User: The target is a lactococcin 972 family bacteriocin from Bacilli.

Target sequence: MLRNKKLGLLTTIGAAFLMAPTATVFAGNTGDTTWTNHYSVFSSEDHTPARRKSNGSAYSNKTKSCSVVYHTIWAALYDGRDVSAGHSYKSYAGQTTHLYNVATENYGKGVSVRINSRSFNNGSASGVWSPDSK

Starting minibinder sequence: DSYYIADVIFSLEKRGDDYLARLYDKNDNLLEEKIMTLDELERVLRFLAEEGGILYYKLERDGNVVRIYAKPGVTDVEKFLKELKEELKKQ

Here is the predicted structure of the unmutated complex.
């Protein structure tokens, strides 16, 4: 695959070697898609649709509307398994959050992921998110 | 700490191995209902008390219905859940 490119990595010859090569990062899946989550006392959790993650960067979330004041969010796989390593965040309307995760480290690039969330009150939140922040 | 749950009443009625849970506001308007397992109900009550800052201050039986009266405050969650489970066994 790309290892054979050694990659020639388009590298200009010779001269500039003195920097360690930056790790090759596949272009992140950074385009935003919308989500709408609903919470109630008896159904307090919701999540984004799943999307494929291209690199090890943080997930990016912007909560745009949040009638429950805040919702708690954390990084998960497509089926809800936790990859947040214990990092959760209160997200308020207007706030962008980068979610720490170990998704690609543990499951490989291309793994399908989502943002899990919860709220203790009745209401909704909406916003945009991407699996990669870079 | 923000509390969005005002004074509310939970109503629990056994339906087979599960419970029909209802949530009412202080004016007796039905806000929500769902059939839930005991485990689901415990998770809901625990989450609401731990994150929502709610006090379950009265547990009342009316025939085959158990009611939980709640207001903003702090619950000893393990003590309350034990008392609730003992009351539910009487159904």
């Amino acid at each position: 695959m790309l290892r054979n490119k050694k990659l020639g990595l388009l590298t200009t010859i010779g001269a500039a070697f003195l920097m360690a090569p930056t790790a090759t990062v596949f272009a992140g899946n950074t385009g935003d898609t919308t989500w709408t989550n609903h919470y109630s006392v008896f159904s307090s959790e919701d999540h984004t649709p799943a999307r494929r993650k291209s690199n090890g960067s943080a997930y990016s979330n912007k909560t745009k509307s949040c009638s429950v004041v805040y919702h708690t969010i954390w990084a998960a796989l497509y089926d809800g398994r936790d990859v947040s390593a214990g990092h959760s965040y209160k997200s308020y309307a207007g706030q962008t959050t980068h979610l720490y995760n170990v998704a690609t480290e543990n499951y490989g690039k291309g793994v399908s992921v989502r943002i899990n969330s919860r709220s203790f009150n009745n209401g909704s939140a909406s916003g945009v998110w991407s699996p990669d922040s870079k | 700490d923000s509390y969005y749950i005002a004074d509310v009443i939970f109503s629990l009625e056994k339906r087979g191995d599960d419970y029909l849970a209802r949530l009412y506001d202080k004016n007796d308007n039905l806000l929500e209902e769902k059939i839930m397992t005991l485990d689901e109900l415990e998770r809901v009550l625990r989450f609401l008390a731990e994150e929502g800052g709610i006090l379950y201050y009265k547990l009342e039986r009316d025939g085959n219905v158990v009611r939980i009266y709640a207001k903003p405050g702090v619950t000893d969650v393990e003590k309350f859940l034990k008392e609730l489970k003992e009351e539910l066994k009487k159904q």

Advisor: Every structure and change in binding described here is a prediction, not a measurement.

User: What do the binder edits R22H, E32L and E33R do together?

Advisor: This variant scores far below its parent, the starting design, and cannot be placed reliably on the target. In the parent, E32 on strand 3 hydrogen-bonds to the target's S40 and the backbone of V41 and F42, whereas the binder's R22 and E33 only graze F42. Leucine cannot make those bonds, so E32L is the likeliest cause, though it is not isolated here.

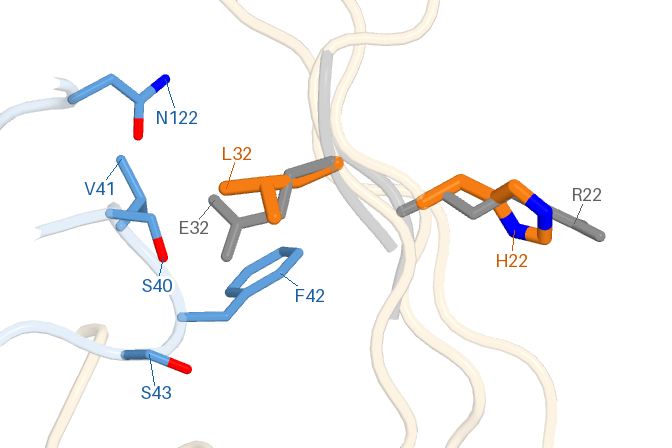
E32L and R22H overlaid on the parent's pose near target S40, V41 and F42, with old side chains gray, new ones orange and target residues blue. Dashes in these pictures mark polar contacts in a single prediction; only those that persist from model to model count as bonds in the text.

User: What about E51Q, in helix 1?

Advisor: It is expected to reduce affinity sharply. The binder's E51 lightly brushes target Y70 and F120, while glutamine hydrogen-bonds to Y70 and rests against F120. These added contacts do not explain the decline, although the lost negative charge might matter.

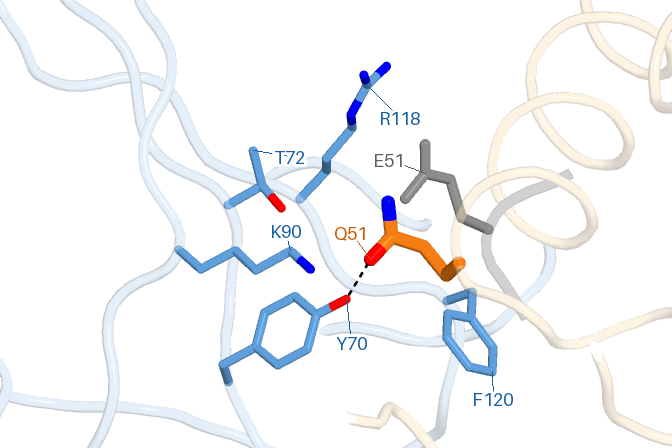
E51Q beside target Y70, R118 and F120.

User: And E32F on its own?

Advisor: The calculation strongly disfavors it and finds no dependable binding arrangement. Phenylalanine replaces the binder's carboxylate with a bulky ring that cannot hydrogen-bond to the target's S40 to F42 loop. That loop probably needs a polar partner for its backbone, even though V41 and F42 have hydrophobic side chains.

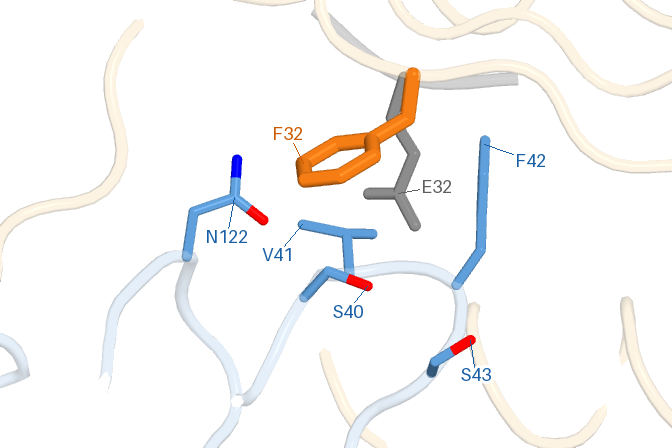
E32F overlaid on the parent's pose beside target S40, V41 and F42.

User: How does Y4S, in the binder's N-terminal loop, fare?

Advisor: It scores about level with the parent and is not kept. Tyrosine lies against target F120 and makes a backbone hydrogen bond to N121, while serine only skims N121. Elsewhere, binder Y3 gains contact with N121 and binder F10 loses target V41. The ring at position 4 appears dispensable.

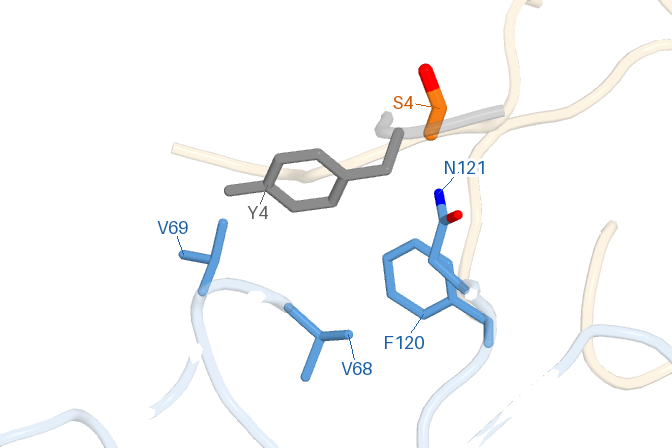
Y4S near target F120 and N121.

User: What happens with F47L, in helix 1?

Advisor: The modelled interface improves, and this variant becomes the parent. Phenylalanine contacts target S44, R118, S119 and F120; leucine keeps R118 and F120 and trades the serines for E45. Binder Y3 takes over from Y4 against F120, while binder K34 loses its hydrogen bond to the F42 backbone and binder V44 loses target V41. A smaller hydrophobic side chain may let the helix settle more comfortably.

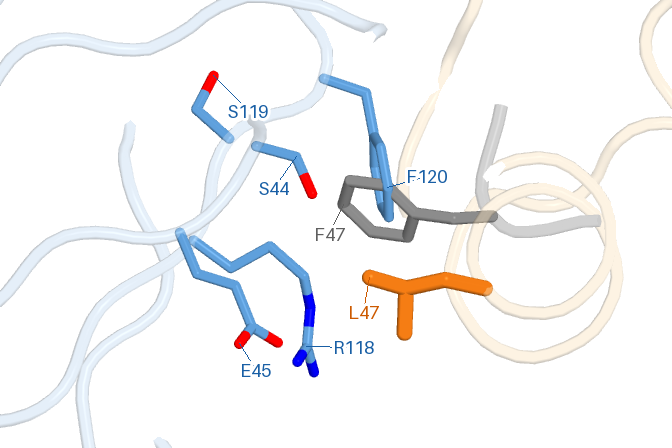
F47L among target S44, E45, R118 and F120.

User: What does M36L do on strand 3?

Advisor: It gives a much poorer predicted binder than the new parent. Both methionine and leucine touch target F42, so the contacts offer no clear explanation. Possibly the flexible, unbranched methionine follows the ring in a way that leucine cannot.

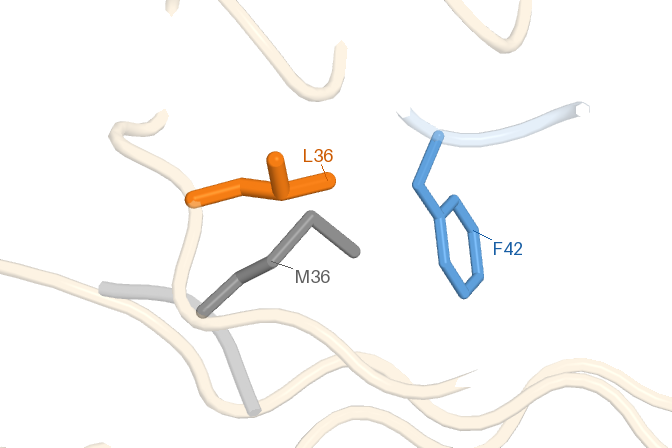
M36L next to target F42.

User: How about L31I, E32K and L48M?

Advisor: Together they are expected to reduce affinity greatly, and no trustworthy complex emerges. In the parent, L31 grazes target N122, L48 sits against target V41 and F120, and E32 bonds to the S40 to F42 loop. Lysine reverses the charge at 32 and cannot accept hydrogen bonds from backbone amides. That is a plausible cause, though the other edits may contribute.

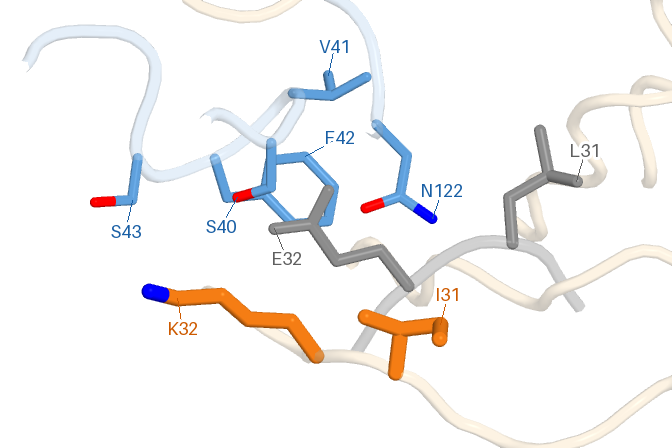
E32K and L31I near target S40, V41, F42 and N122.

User: How about Y4N, I5L and E51Y?

Advisor: This combination is expected to enhance affinity, and it joins F47L in the parent. Binder position 4 still only brushes target N121, and position 5 gives up faint contacts with V41 and F120. In the outgoing parent, E51 lies against target R118 and F120 and forms a salt bridge with R118. Tyrosine keeps both neighbors without the bridge, and binder K34 loses its hydrogen bond to target S43. An aromatic ring may suit the flat faces of arginine and phenylalanine, but no edit can take sole credit.

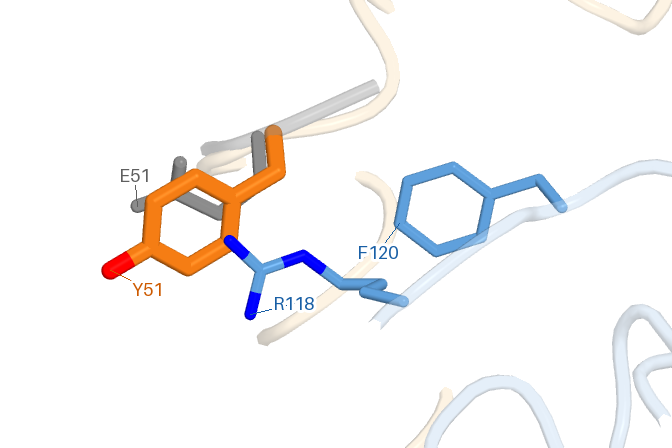
E51Y beside target R118 and F120.

User: What comes of R22L, E32H and V44I?

Advisor: The variant falls far below the parent, with its position on the target unresolved. Binder R22 is marginal to target F42, whereas V44 contacts it directly from helix 1. Histidine probably cannot reproduce the hydrogen bonds of E32, and the larger isoleucine might crowd F42, but these effects cannot be separated.

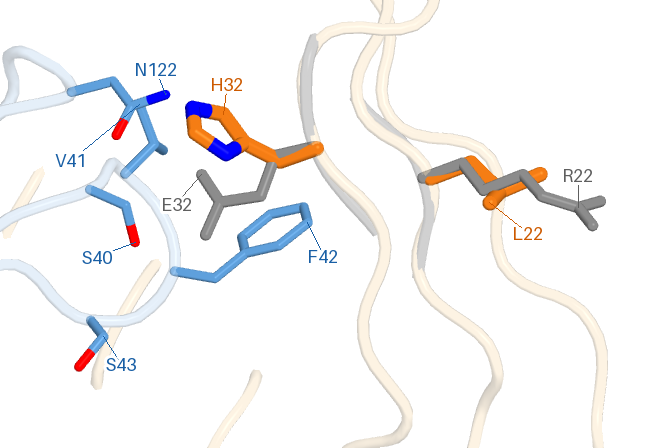
E32H and R22L overlaid on the parent's pose near target S40, V41 and F42.

User: And L23F, M36V and V44I?

Advisor: They are heavily disfavored by the calculation, which yields no reliable complex. All three parent residues touch target F42, and L23, on strand 2, also meets V41. The replacements remain hydrophobic but change size or branching, suggesting that the pocket around F42 depends on shape as well as hydrophobicity.

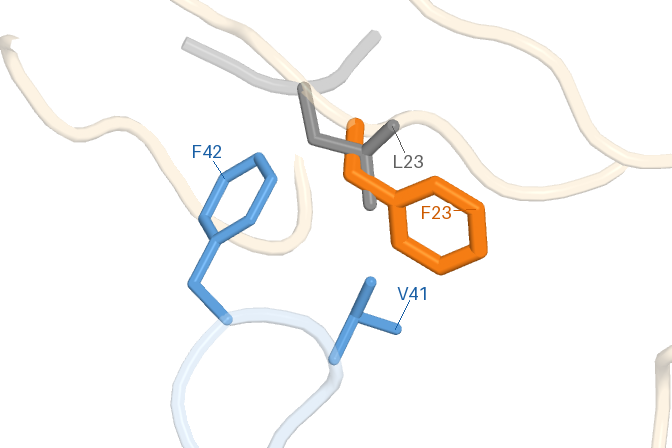
L23F beside target V41 and F42.

User: What is the effect of D1E, N4H and A21Y?

Advisor: Predicted binding is much poorer, and the binder's placement becomes uncertain. The parent's D1 makes a backbone hydrogen bond to target Y70, its N4 skims N121, and its A21 meets F42 from strand 2. A tyrosine in place of that small alanine could fill the space F42 needs, although A21Y is not tested alone.

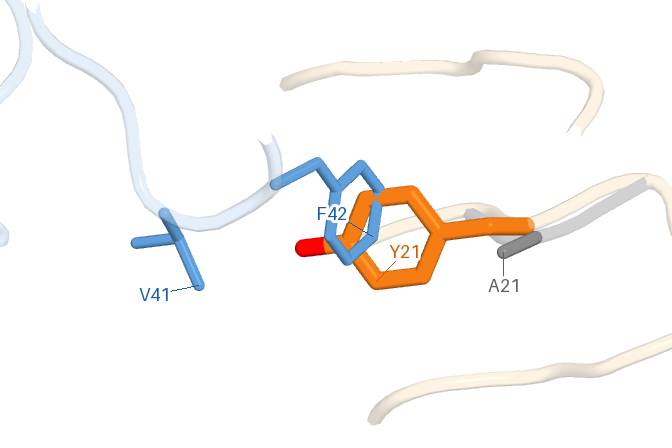
A21Y overlaid on the parent's pose next to target V41 and F42.

User: What does E32F do in the current parent?

Advisor: Again it scores far lower, without a credible bound structure. Binder E32 still hydrogen-bonds to target S40 and the backbone of V41 and F42 in this parent. The edits kept elsewhere apparently cannot make up for removing those bonds.

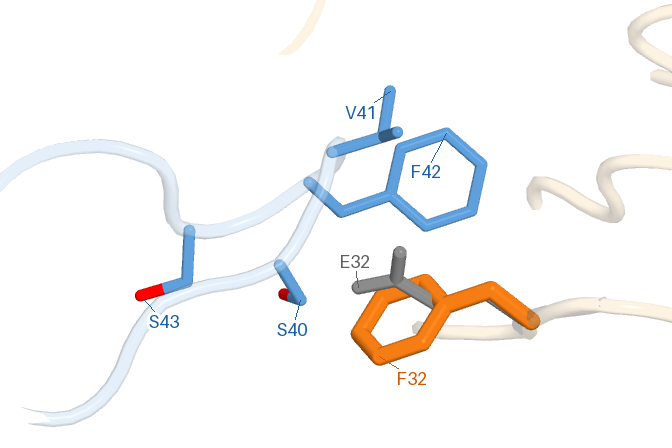
E32F superimposed on the parent's pose at target S40 through S43.

User: How do F10Y, E32A and E33D fare?

Advisor: A large loss of affinity is expected, and the model settles on no convincing arrangement. The parent's F10, on strand 1, contacts target F42, while its E33 hardly reaches it. Alanine removes the hydrogen-bonding group at 32 without adding bulk, which fits a need for the carboxylate itself. However, a new hydroxyl at 10 could also disturb the pocket.

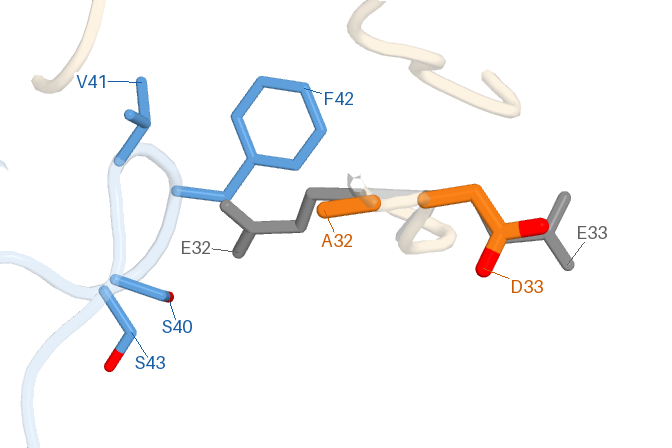
E32A and E33D overlaid on the parent's pose near target S40, V41 and F42.

User: What about E32L, E33M and Y51I?

Advisor: This is a far poorer predicted binder, with no dependable placement. It replaces both the binder glutamate that holds the target's S40 to F42 loop and the ring lying against target R118 and F120, along with the peripheral E33. Losing E32 may be enough, so this says little about isoleucine at 51.

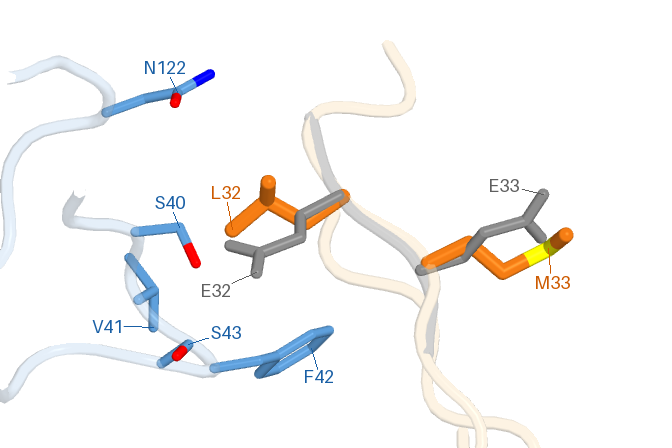
E32L and E33M overlaid on the parent's pose beside target S40, V41 and F42.

User: And M36W?

Advisor: The modelled interface deteriorates markedly. Tryptophan still touches target F42, and binder Y3 gains N122, but contacts disappear between binder D1 and target Y70, binder K34 and target F42, and binder L47 and target E45. The large ring may shift the binder. Together with M36L, this suggests that methionine's particular shape matters.

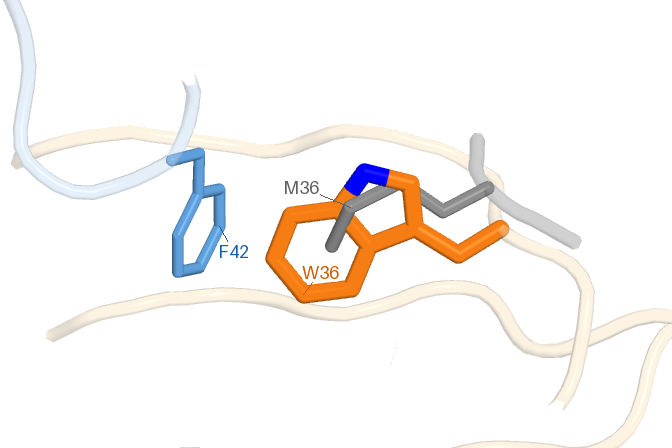
M36W next to target F42.

User: What does D1N do at the binder's N-terminus?

Advisor: Predicted affinity is essentially unchanged, and the parent keeps D1. Asparagine preserves the backbone hydrogen bond to target Y70. A bond made through the main chain plausibly has little need for the side chain's charge.

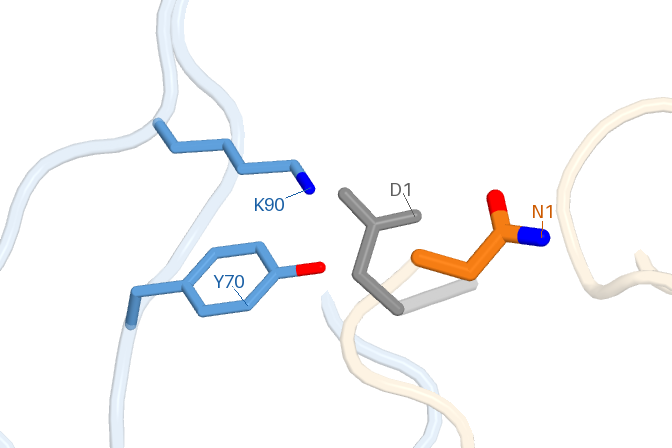
D1N near target Y70 and K90.

User: What happens with L47F, which restores the starting residue?

Advisor: It scores far below the parent. Leucine contacts target E45 and F120, whereas phenylalanine returns to S44, R118, S119 and F120. Binder K34 regains its hydrogen bond to target S43, but binder Y51 loses R118 and D1 loses its bond to target Y70. The rings at 47 and 51 may compete for R118, though leucine is also preferred when position 51 is glutamate.

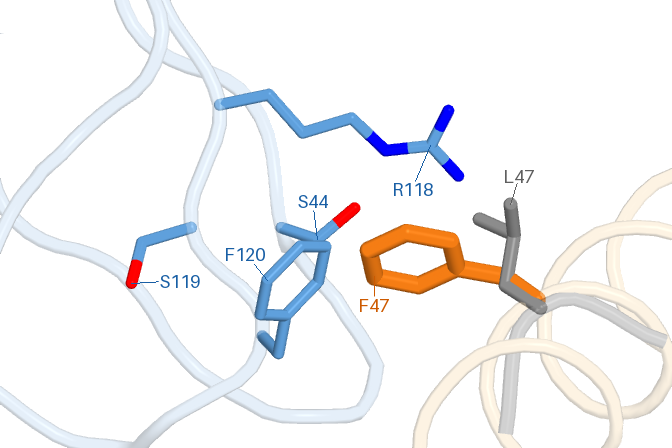
L47F among target S44, R118, S119 and F120, with the parent overlaid on the variant's pose.

User: How about S2L, N4R and K34I?

Advisor: The calculation strongly disfavors them and leaves the binding geometry uncertain. The parent's S2 only brushes target Y70 and F120, as its N4 does N121, while K34 on strand 3 lies against target F42. Lysine's long, flexible chain may cover that ring better than branched isoleucine, but the loop edits could also be responsible.

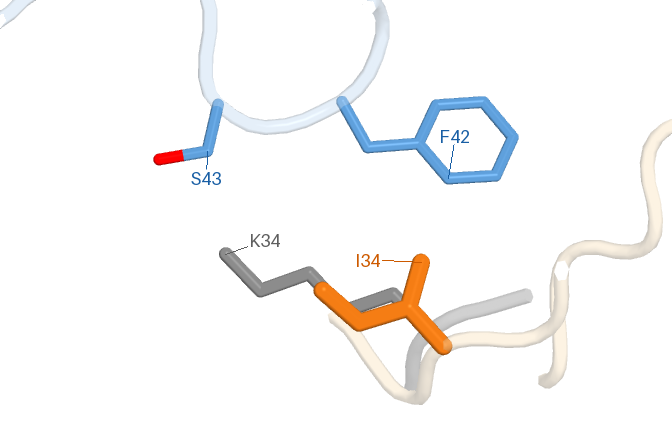
K34I overlaid on the parent's pose beside target F42 and S43.

User: What do R43A, L47A and Y51Q do along helix 1?

Advisor: They are expected to reduce affinity substantially. R43A removes a salt bridge to target E45, alanine at 47 touches R118 and F120 but no longer E45, and glutamine at 51 keeps F120 but loses R118. Binder E32 gains contact with target V41 and K34 bonds to target S43, while D1 loses target Y70. The smaller side chains probably cover this surface less well, though their individual costs are unknown.

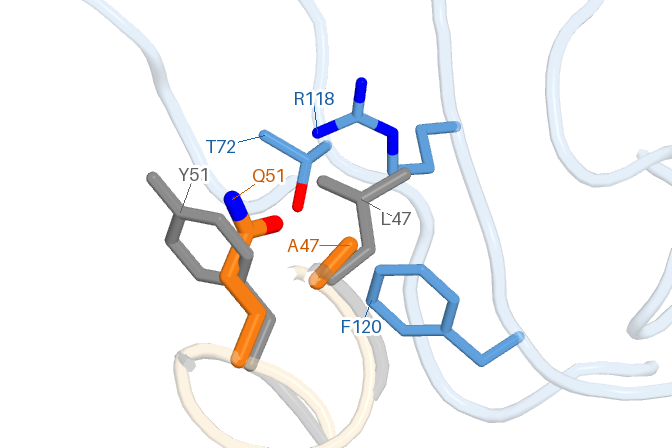
Y51Q and L47A near target R118 and F120, with the parent overlaid on the variant's pose.

User: Which design is best overall, and what does this target want from a binder?

Advisor: The best predicted binder carries Y4N, I5L, F47L and E51Y, and it scores far above the starting design, with a confidently modelled interface.

Its sequence is: DSYNLADVIFSLEKRGDDYLARLYDKNDNLLEEKIMTLDELERVLRLLAEYGGILYYKLERDGNVVRIYAKPGVTDVEKFLKELKEELKKQ

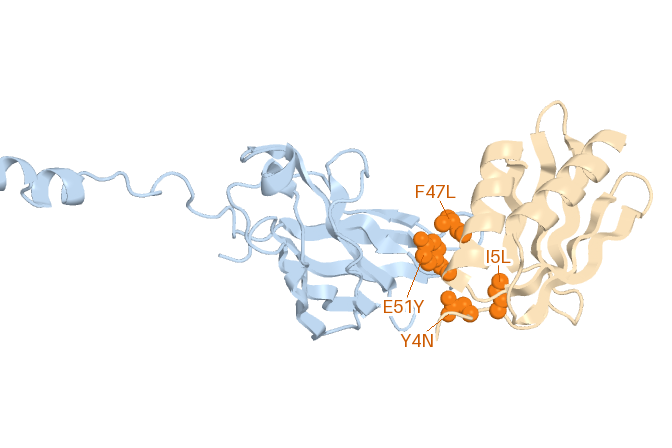
The final complex, with the target pale blue, the binder pale orange and side chains that differ from the start as orange spheres.

The predictions favor a closely fitted pocket around target F42, lined by the binder's F10, A21, L23, K34, M36 and V44, with L23 also meeting target V41. Methionine is preferred to leucine or tryptophan at 36, and combined edits suggest keeping position 21 small and the other pocket shapes intact. Beside the pocket, they favor glutamate at 32, hydrogen-bonded to target S40 and the backbone of V41 and F42. Every variant that replaces it scores far lower.

Against target E45, R118 and F120, the favored binder helix offers a positive R43 for E45, leucine at 47, hydrophobic L48 for F120, and aromatic Y51 for R118 and F120. Of these, only leucine at 47 is supported by single edits. The binder's N-terminal loop appears more tolerant, at least at positions 1 and 4. The predictions argue against replacing E32, reshaping the F42 pocket, or placing phenylalanine at 47 or glutamine at 51.